Interviewer: What is the target?

Designer: A MerR-type helix-turn-helix protein from Pseudomonadota, possibly just one domain of it. The site is mostly helical, with hydrophobic side chains bordered by charged and polar ones.

Interviewer: The target sequence is: MSKTYSISELANEFDLTTRSIRFYEDQELLHPTRRGQTRVYSSKDRVRLKLTIRGKRLGFSLAEIRELFELWDETRSGSKSSCI

The starting binder, a nanobody, is: QVQLQESGGGLVQAGGSLRLSCAASERSSSIGVMGWFRQGPGKEREFAAAITLRGGDTYYADSVKGRFTISRDNDKNTVYLQMNSLKPDDTAVYYCAASPISPSWIADIEEMYDYWGQGTQVTVSS

Predicted complex (target, then binder):
Amino acid sequence: MSKTYSISELANEFDLTTRSIRFYEDQELLHPTRRGQTRVYSSKDRVRLKLTIRGKRLGFSLAEIRELFELWDETRSGSKSSCI
Amino acid sequence: QVQLQESGGGLVQAGGSLRLSCAASERSSSIGVMGWFRQGPGKEREFAAAITLRGGDTYYADSVKGRFTISRDNDKNTVYLQMNSLKPDDTAVYYCAASPISPSWIADIEEMYDYWGQGTQVTVSS
């Protein structure tokens, strides 16, 4: 069963403002869905947020962190191989 | 699709040693990092150790540093976890895991690992 999170739950867990979380969405680091006007964050979004915070603390730029997430997405989506 | 097969688990007395092995399928060239995670009774699964298959860099949880050594063979299809000075608290199911992504700073994040073995039981008796 997939768990989802509200913006407030993520803000509280990571000691962030909701404005910061919306900023990371604007930077394409998070990809929430919408239920009406309410943002719904996936388990994968929670991991992305955790890694964004860690990466920034380690001195990586947001662009570098985004590149990691794009590679992560590509490896999962691009794993279809017809090795006959 | 990478398939992982663990071996080497078993029962050992405290202070003893075990060596776990994890063999990856013939498609191992798509693997950037391999690691070991463990889940003790009533606990959440936790990172133990990882090694990059390019460069051979190693990473350890604080709880195992100095006692566990992760290594690989030259063909990079098999990784080993040498576990020395074992304690009852090391009792767990040990899972081998692999990821095509190898950045060092995420080696301990289990969600970044796409391929998982079935696990091997390690029991350390007092």
């Amino acid at each position: 069963m997939s768990k989802t999170y509200s913006i407030s739950e993520l803000a509280n867990e990571f000691d962030l403002t909701t404005r910061s979380i919306r900023f990371y969405e604007d930077q394409e680091l998070l990809h929430p869905t919408r239920r009406g006007q309410t943002r719904v964050y996936s388990s994968k979004d929670r991991v992305r947020l955790k890694l964004t915070i860690r990466g920034k603390r380690l001195g990586f730029s947001l662009a570098e962190i985004r590149e990691l997430f794009e590679l992560w997405d590509e490896t999962r989506s691009g794993s279809k191989s017809s090795c006959i | 699709q990478v398939q992982l097969q663990e071996s080497g688990g078993g029962l050992v007395q405290a202070g003893g040693s075990l060596r776990l092995s994890c063999a990856a399928s013939e498609r191992s060239s798509s693997i950037g990092v391999m690691g070991w995670f463990r889940q003790g009774p009533g606990k959440e699964r936790e990172f133990a150790a990882a090694i990059t298959l390019r460069g051979g860099d190693t990473y350890y949880a604080d709880s195992v540093k100095g006692r566990f050594t992760i290594s690989r063979d030259n063909d990079k299809n098999t990784v080993y976890l040498q576990m020395n000075s074992l304690k009852p608290d090391d009792t767990a199911v040990y899972y081998c895991a692999a990821s095509p992504i190898s950045p060092s700073w995420i080696a301990d994040i289990e969600e970044m690992y796409d391929y998982w073995g079935q696990g091997t039981q390690v029991t350390v008796s007092s």

How should I read the results?

Designer: Every structure and binding effect here, however plausible, is computed rather than measured. Numbering is sequential along each chain, with no antibody scheme. The starting design, our first lead, contacts the target through its CDR3 loop.

Interviewer: Binder E111 rests on target V47 and hydrogen-bonds through its backbone to target R76. Does E111L compromise predicted binding?

Designer: Yes, it does. The variant has no reliable pose, so the cause is unclear.

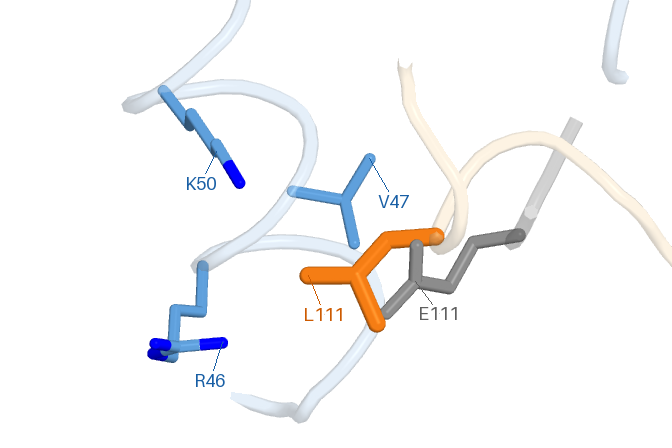
E111L near target R46, V47 and K50, with the old side chain gray, the new one orange and target residues blue. Dashes in these pictures mark polar contacts in a single prediction; the text follows the consensus of the predictions, so the two can differ.

Interviewer: Binder P100 touches target T75, and binder D108 forms a salt bridge with target R54. Can I order P100T+D108W without worrying about losing binding?

Designer: No, predicted binding drops, and the pose is uncertain. Tryptophan cannot keep the salt bridge, but either substitution could be responsible.

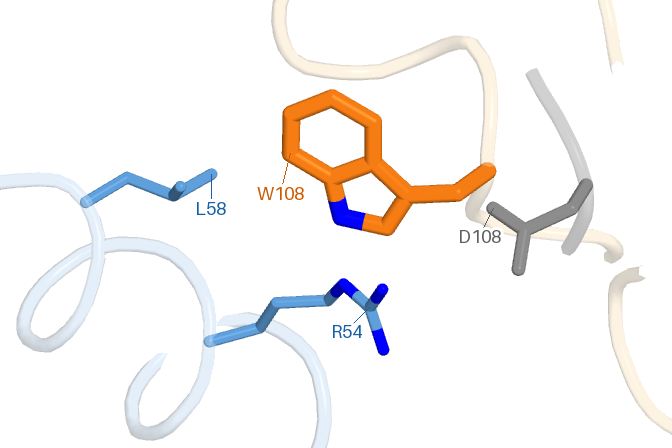
D108W beside target R54 and L58.

Interviewer: Binder W105 lies against target L51, R54, G55, L58, F60 and L68, its backbone hydrogen-bonding to R54. Binder D114 forms a salt bridge with target R76. Should I expect W105E+D114E to boost binding?

Designer: No, expect a decline. No dependable pose emerges. Burying a charge in that greasy pocket is probably costly, though D114E may contribute.

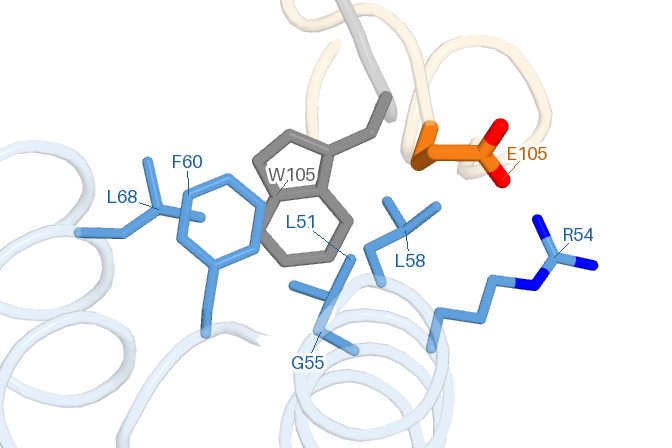
W105E among target L51, R54, G55, L58, F60 and L68.

Interviewer: Binder R27, in CDR1, has no steady target contact, while D108 pairs with target R54. In the model, does R27K+D108G tighten or loosen the complex?

Designer: It loosens it, leaving the placement uncertain. I suspect the lost charge pair, although D108G isn't isolated.

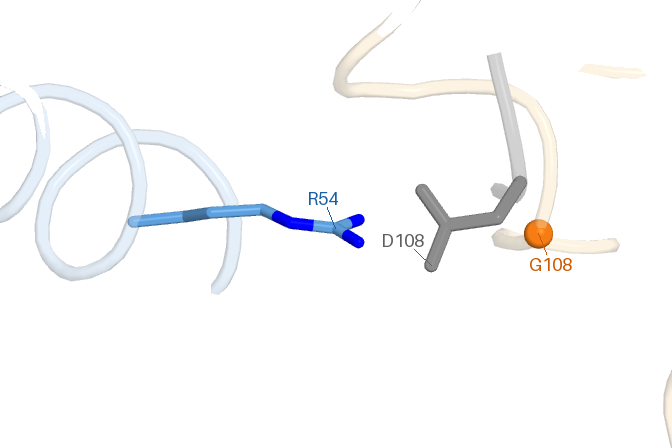
D108G beside target R54.

Interviewer: At that same noncontacting position, does R27A compromise binding relative to the current lead?

Designer: No, it is predicted to roughly match it, so the lead stays. Alanine makes no steady contact either, and binder D114 stops packing against target R76. The arginine at 27 seems dispensable.

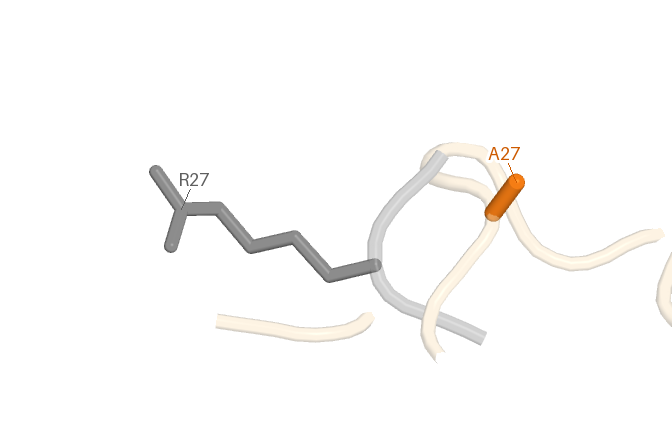
R27A, with the old binder laid onto the new pose and no target residue close enough to draw.

Interviewer: Back to binder W105, in the pocket around target F60. Can I safely order W105F?

Designer: No, modelled binding drops, with no trustworthy pose. Phenylalanine is aromatic too, but may be too small to fill the space.

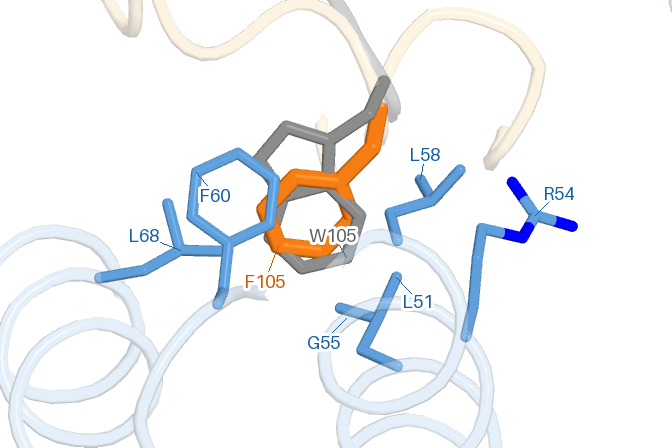
W105F among target L51, R54, G55, L58, F60 and L68.

Interviewer: R27F+W105E changes both the noncontacting arginine and that pocket tryptophan. Should I expect a boost?

Designer: No, expect weaker binding, without a clear pose. Since position 27 tolerates alanine, glutamate in the pocket is the likelier cause.

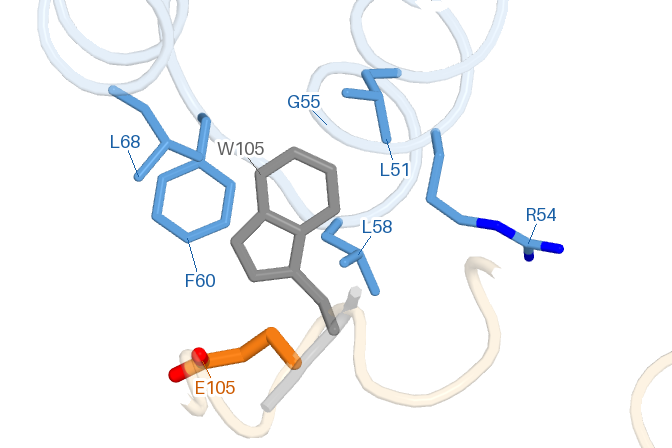
W105E surrounded by target L51, R54, G55, L58, F60 and L68.

Interviewer: Binder I109 sits against target L51 and R54, and E111 against V47. Does I109K+E111L tighten or loosen the modelled complex?

Designer: It loosens it, and no pose is convincing. Lysine could repel target R54, but E111L already fares worse alone, so I can't assign blame.

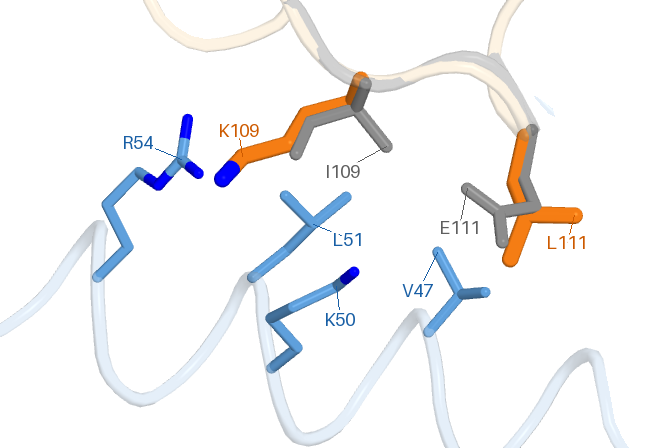
I109K+E111L laid onto the earlier design's pose, near target V47, K50, L51 and R54.

Interviewer: Does W105R, in the leucine-lined pocket, compromise predicted binding?

Designer: Yes, and the binder has no settled placement. Arginine is long, but probably cannot replace a broad hydrophobic ring, especially beside target R54's positive charge.

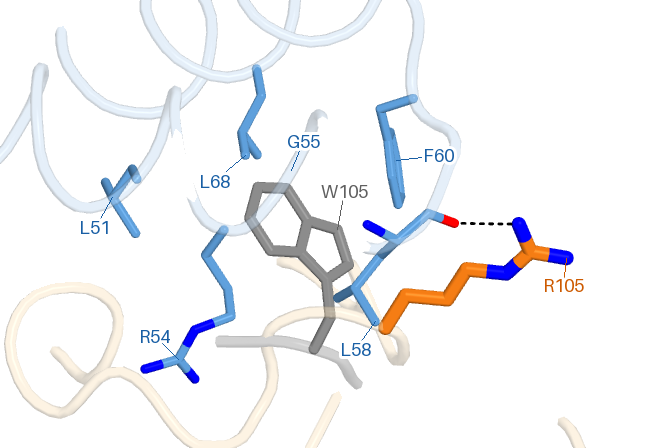
W105R among target L51, R54, G55, L58, F60 and L68.

Interviewer: Take binder E111 again, touching target V47 and R76. Can I order E111M without losing binding?

Designer: Yes, predicted binding improves, making this the current lead. M111 contacts target S43, K44, V47 and W72, and binder I109 gains target K50. Given the leucine result, hydrophobicity alone seems insufficient. Methionine's flexible, unbranched chain may simply fit better.

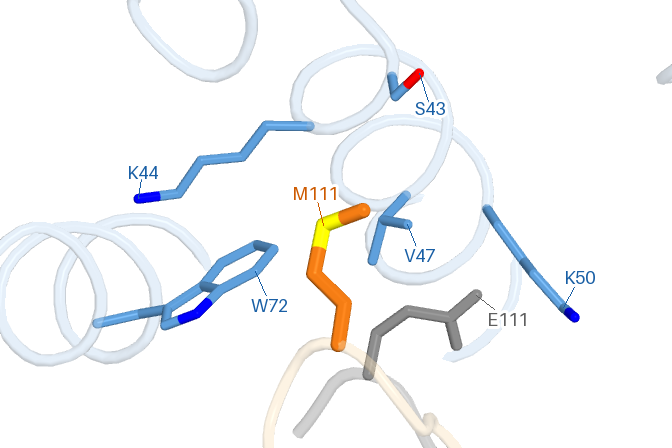
E111M near target S43, K44, V47, K50 and W72.

Interviewer: In this lead, binder P103 only grazes target L68. Should I expect P103L to boost binding?

Designer: Yes, a boost is predicted, and we carry it forward. Leucine makes fuller contact with L68, probably because it reaches farther than proline.

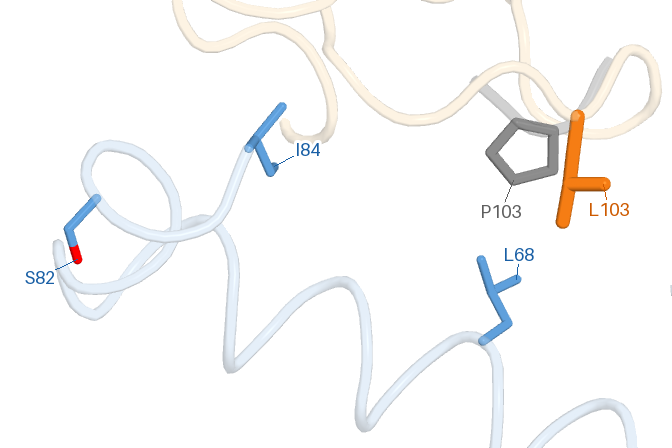
P103L near target L68, S82 and I84.

Interviewer: Binder P100 touches target T75, and D114 has its salt bridge to R76. Does P100E+D114S tighten or loosen the modelled complex?

Designer: It tightens it, giving a new lead. E100 keeps the T75 contact. S114 packs against target R76, hydrogen-bonds to it through its own backbone, and also bonds to target S77, including its backbone. Binder M111 and M112 gain backbone bonds to S77, and binder I101 reaches T75. This network may outweigh the lost salt bridge, but neither substitution gets sole credit.

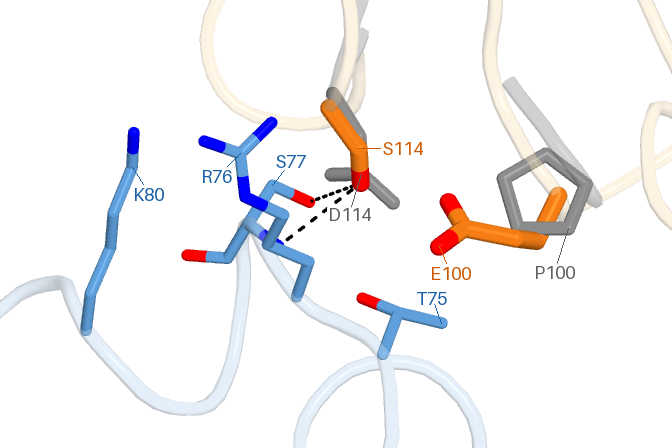
P100E+D114S near target T75, R76, S77 and K80.

Interviewer: Binder I109 now contacts target K50 and L51, while M112 rests on W72 and bonds to S77. Does I109F+M112L compromise predicted binding?

Designer: Yes, severely, leaving no reliable pose. Both stay hydrophobic, so shape is the likely problem at one or both positions.

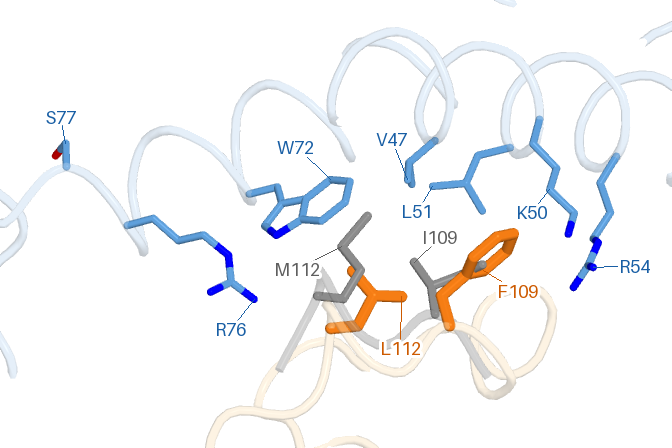
I109F+M112L near target V47, K50, L51, R54, W72, R76 and S77.

Interviewer: Can I safely order I109F alone, against target K50 and L51?

Designer: No, predicted binding drops sharply, again without a firm pose. The ring may be too bulky against that helix. This substitution suffices for a large loss, so M112L's effect remains unknown.

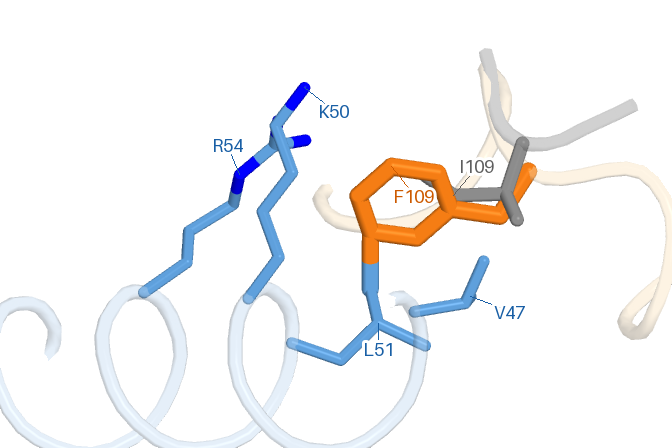
I109F beside target V47, K50, L51 and R54.

Interviewer: Binder I101 nestles against target L68, L71, W72 and T75. Should I expect I101G to boost binding?

Designer: No, expect a steep decline, with the pose in doubt. Glycine removes the side chain that covers this patch and may make the loop floppier.

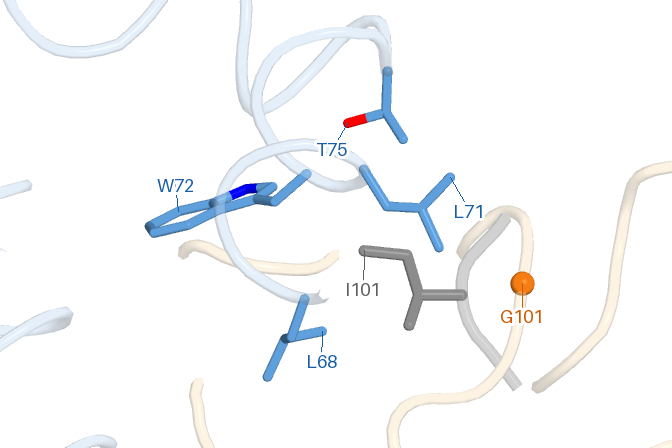
I101G laid onto the earlier design's pose, near target L68, L71, W72 and T75.

Interviewer: On that same patch, does I101W tighten or loosen the modelled complex?

Designer: It loosens it greatly. Tryptophan still touches target L68, L71 and W72, but not T75. Binder E100 also loses T75, and binder L103 and I106 lose L68. The large ring probably pushes its neighbors away, suggesting that this spot needs a medium-sized side chain.

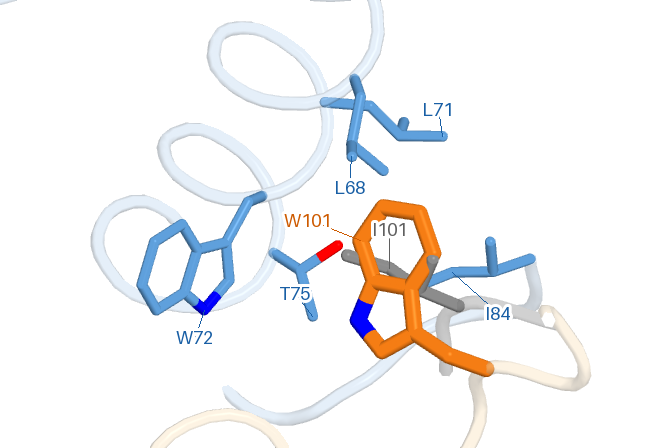
I101W near target L68, L71, W72, T75 and I84.

Interviewer: Binder S114 hydrogen-bonds to target R76 and S77. Does S114T compromise predicted binding?

Designer: Yes. Threonine merely brushes R76. Binder M111 gains a backbone bond to target W72, but it and M112 lose theirs to S77, and I101 loses T75. The extra methyl may crowd the network.

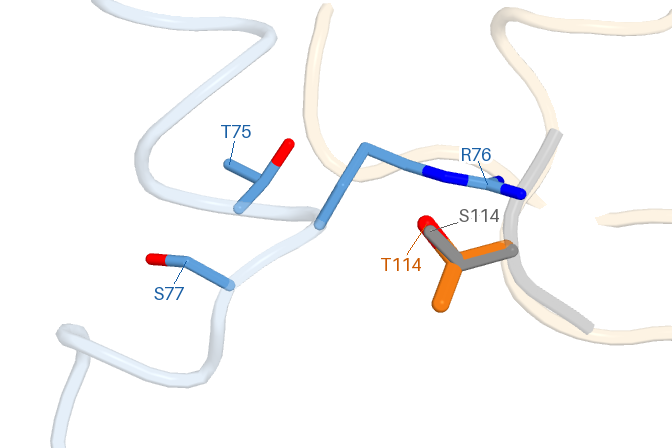
S114T beside target T75, R76 and S77.

Interviewer: Binder Y113 makes only slight contact with target S77. Can I order Y113I without worry?

Designer: No, binding is predicted to drop. Isoleucine just skims target R76. Binder I109 trades target K50 for V47, M111 bonds to R76 and M112 gains L51, while I101 loses T75 and I106 loses L68. The tyrosine may support the loop's shape, but these mixed changes don't settle it.

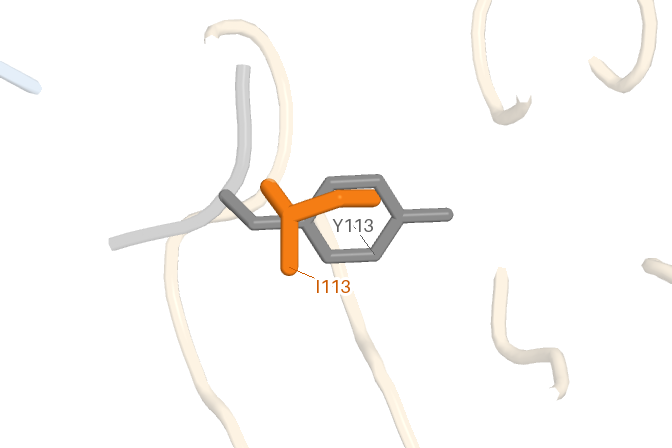
Y113I, with no target residue close enough to draw.

Interviewer: Binder S99 has no steady target contact, and L103 rests on target L68. Should I expect S99K+L103R to boost binding?

Designer: Yes, the model favors it, and it becomes the lead. K99 stays out of steady contact, and R103 keeps L68. Binder M112 gains L68 and Y115 gains R76, while I109 loses K50 and M111 its S77 bond. Like leucine, arginine offers reach. Nearby target E64 and E67 might welcome its charge, but no salt bridge appears, and the substitutions aren't separated.

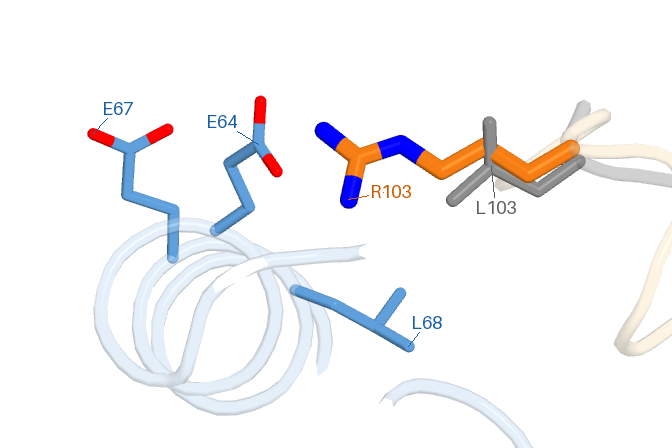
L103R near target E64, E67 and L68.

Interviewer: Which design is best overall?

Designer: That one, with a confidently modelled interface and far better predicted binding than the start. It carries S99K+P100E+P103R+E111M+D114S, and its sequence is: QVQLQESGGGLVQAGGSLRLSCAASERSSSIGVMGWFRQGPGKEREFAAAITLRGGDTYYADSVKGRFTISRDNDKNTVYLQMNSLKPDDTAVYYCAAKEISRSWIADIEMMYSYWGQGTQVTVSS

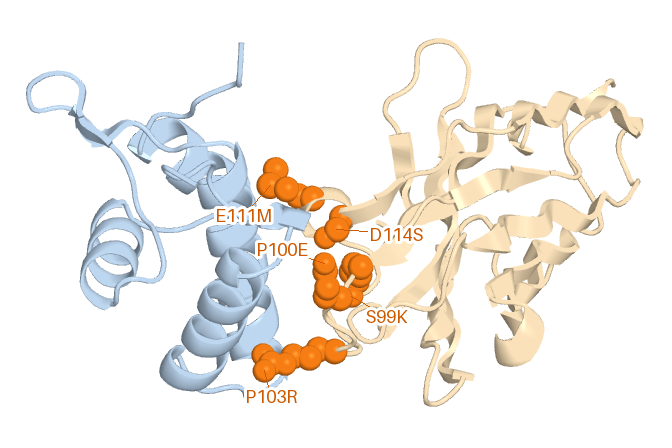
The final complex, target pale blue and binder pale orange, with side chains that differ from the start as orange spheres.

Interviewer: What does this target want from a binder?

Designer: The predictions favor a closely fitted hydrophobic CDR3. Keep tryptophan at 105 for the pocket around target L51, L58 and F60, isoleucine at 101 for L68, L71 and W72, and isoleucine at 109 for L51. Binder I106 and M112 add packing on L51 and L68.

Around that core, they favor methionine at 111 against target V47 and W72, a longer side chain at 103 over L68, a small serine at 114 bonding to S77, and tyrosine at 113. Aspartate at 108, paired with target R54, looks worth keeping, though it is never changed alone.

Avoid charge or a smaller ring at 105, glycine or tryptophan at 101, and phenylalanine at 109. Even leucine at 111 and threonine at 114 fare worse in the model, so shape appears to matter as much as chemical class.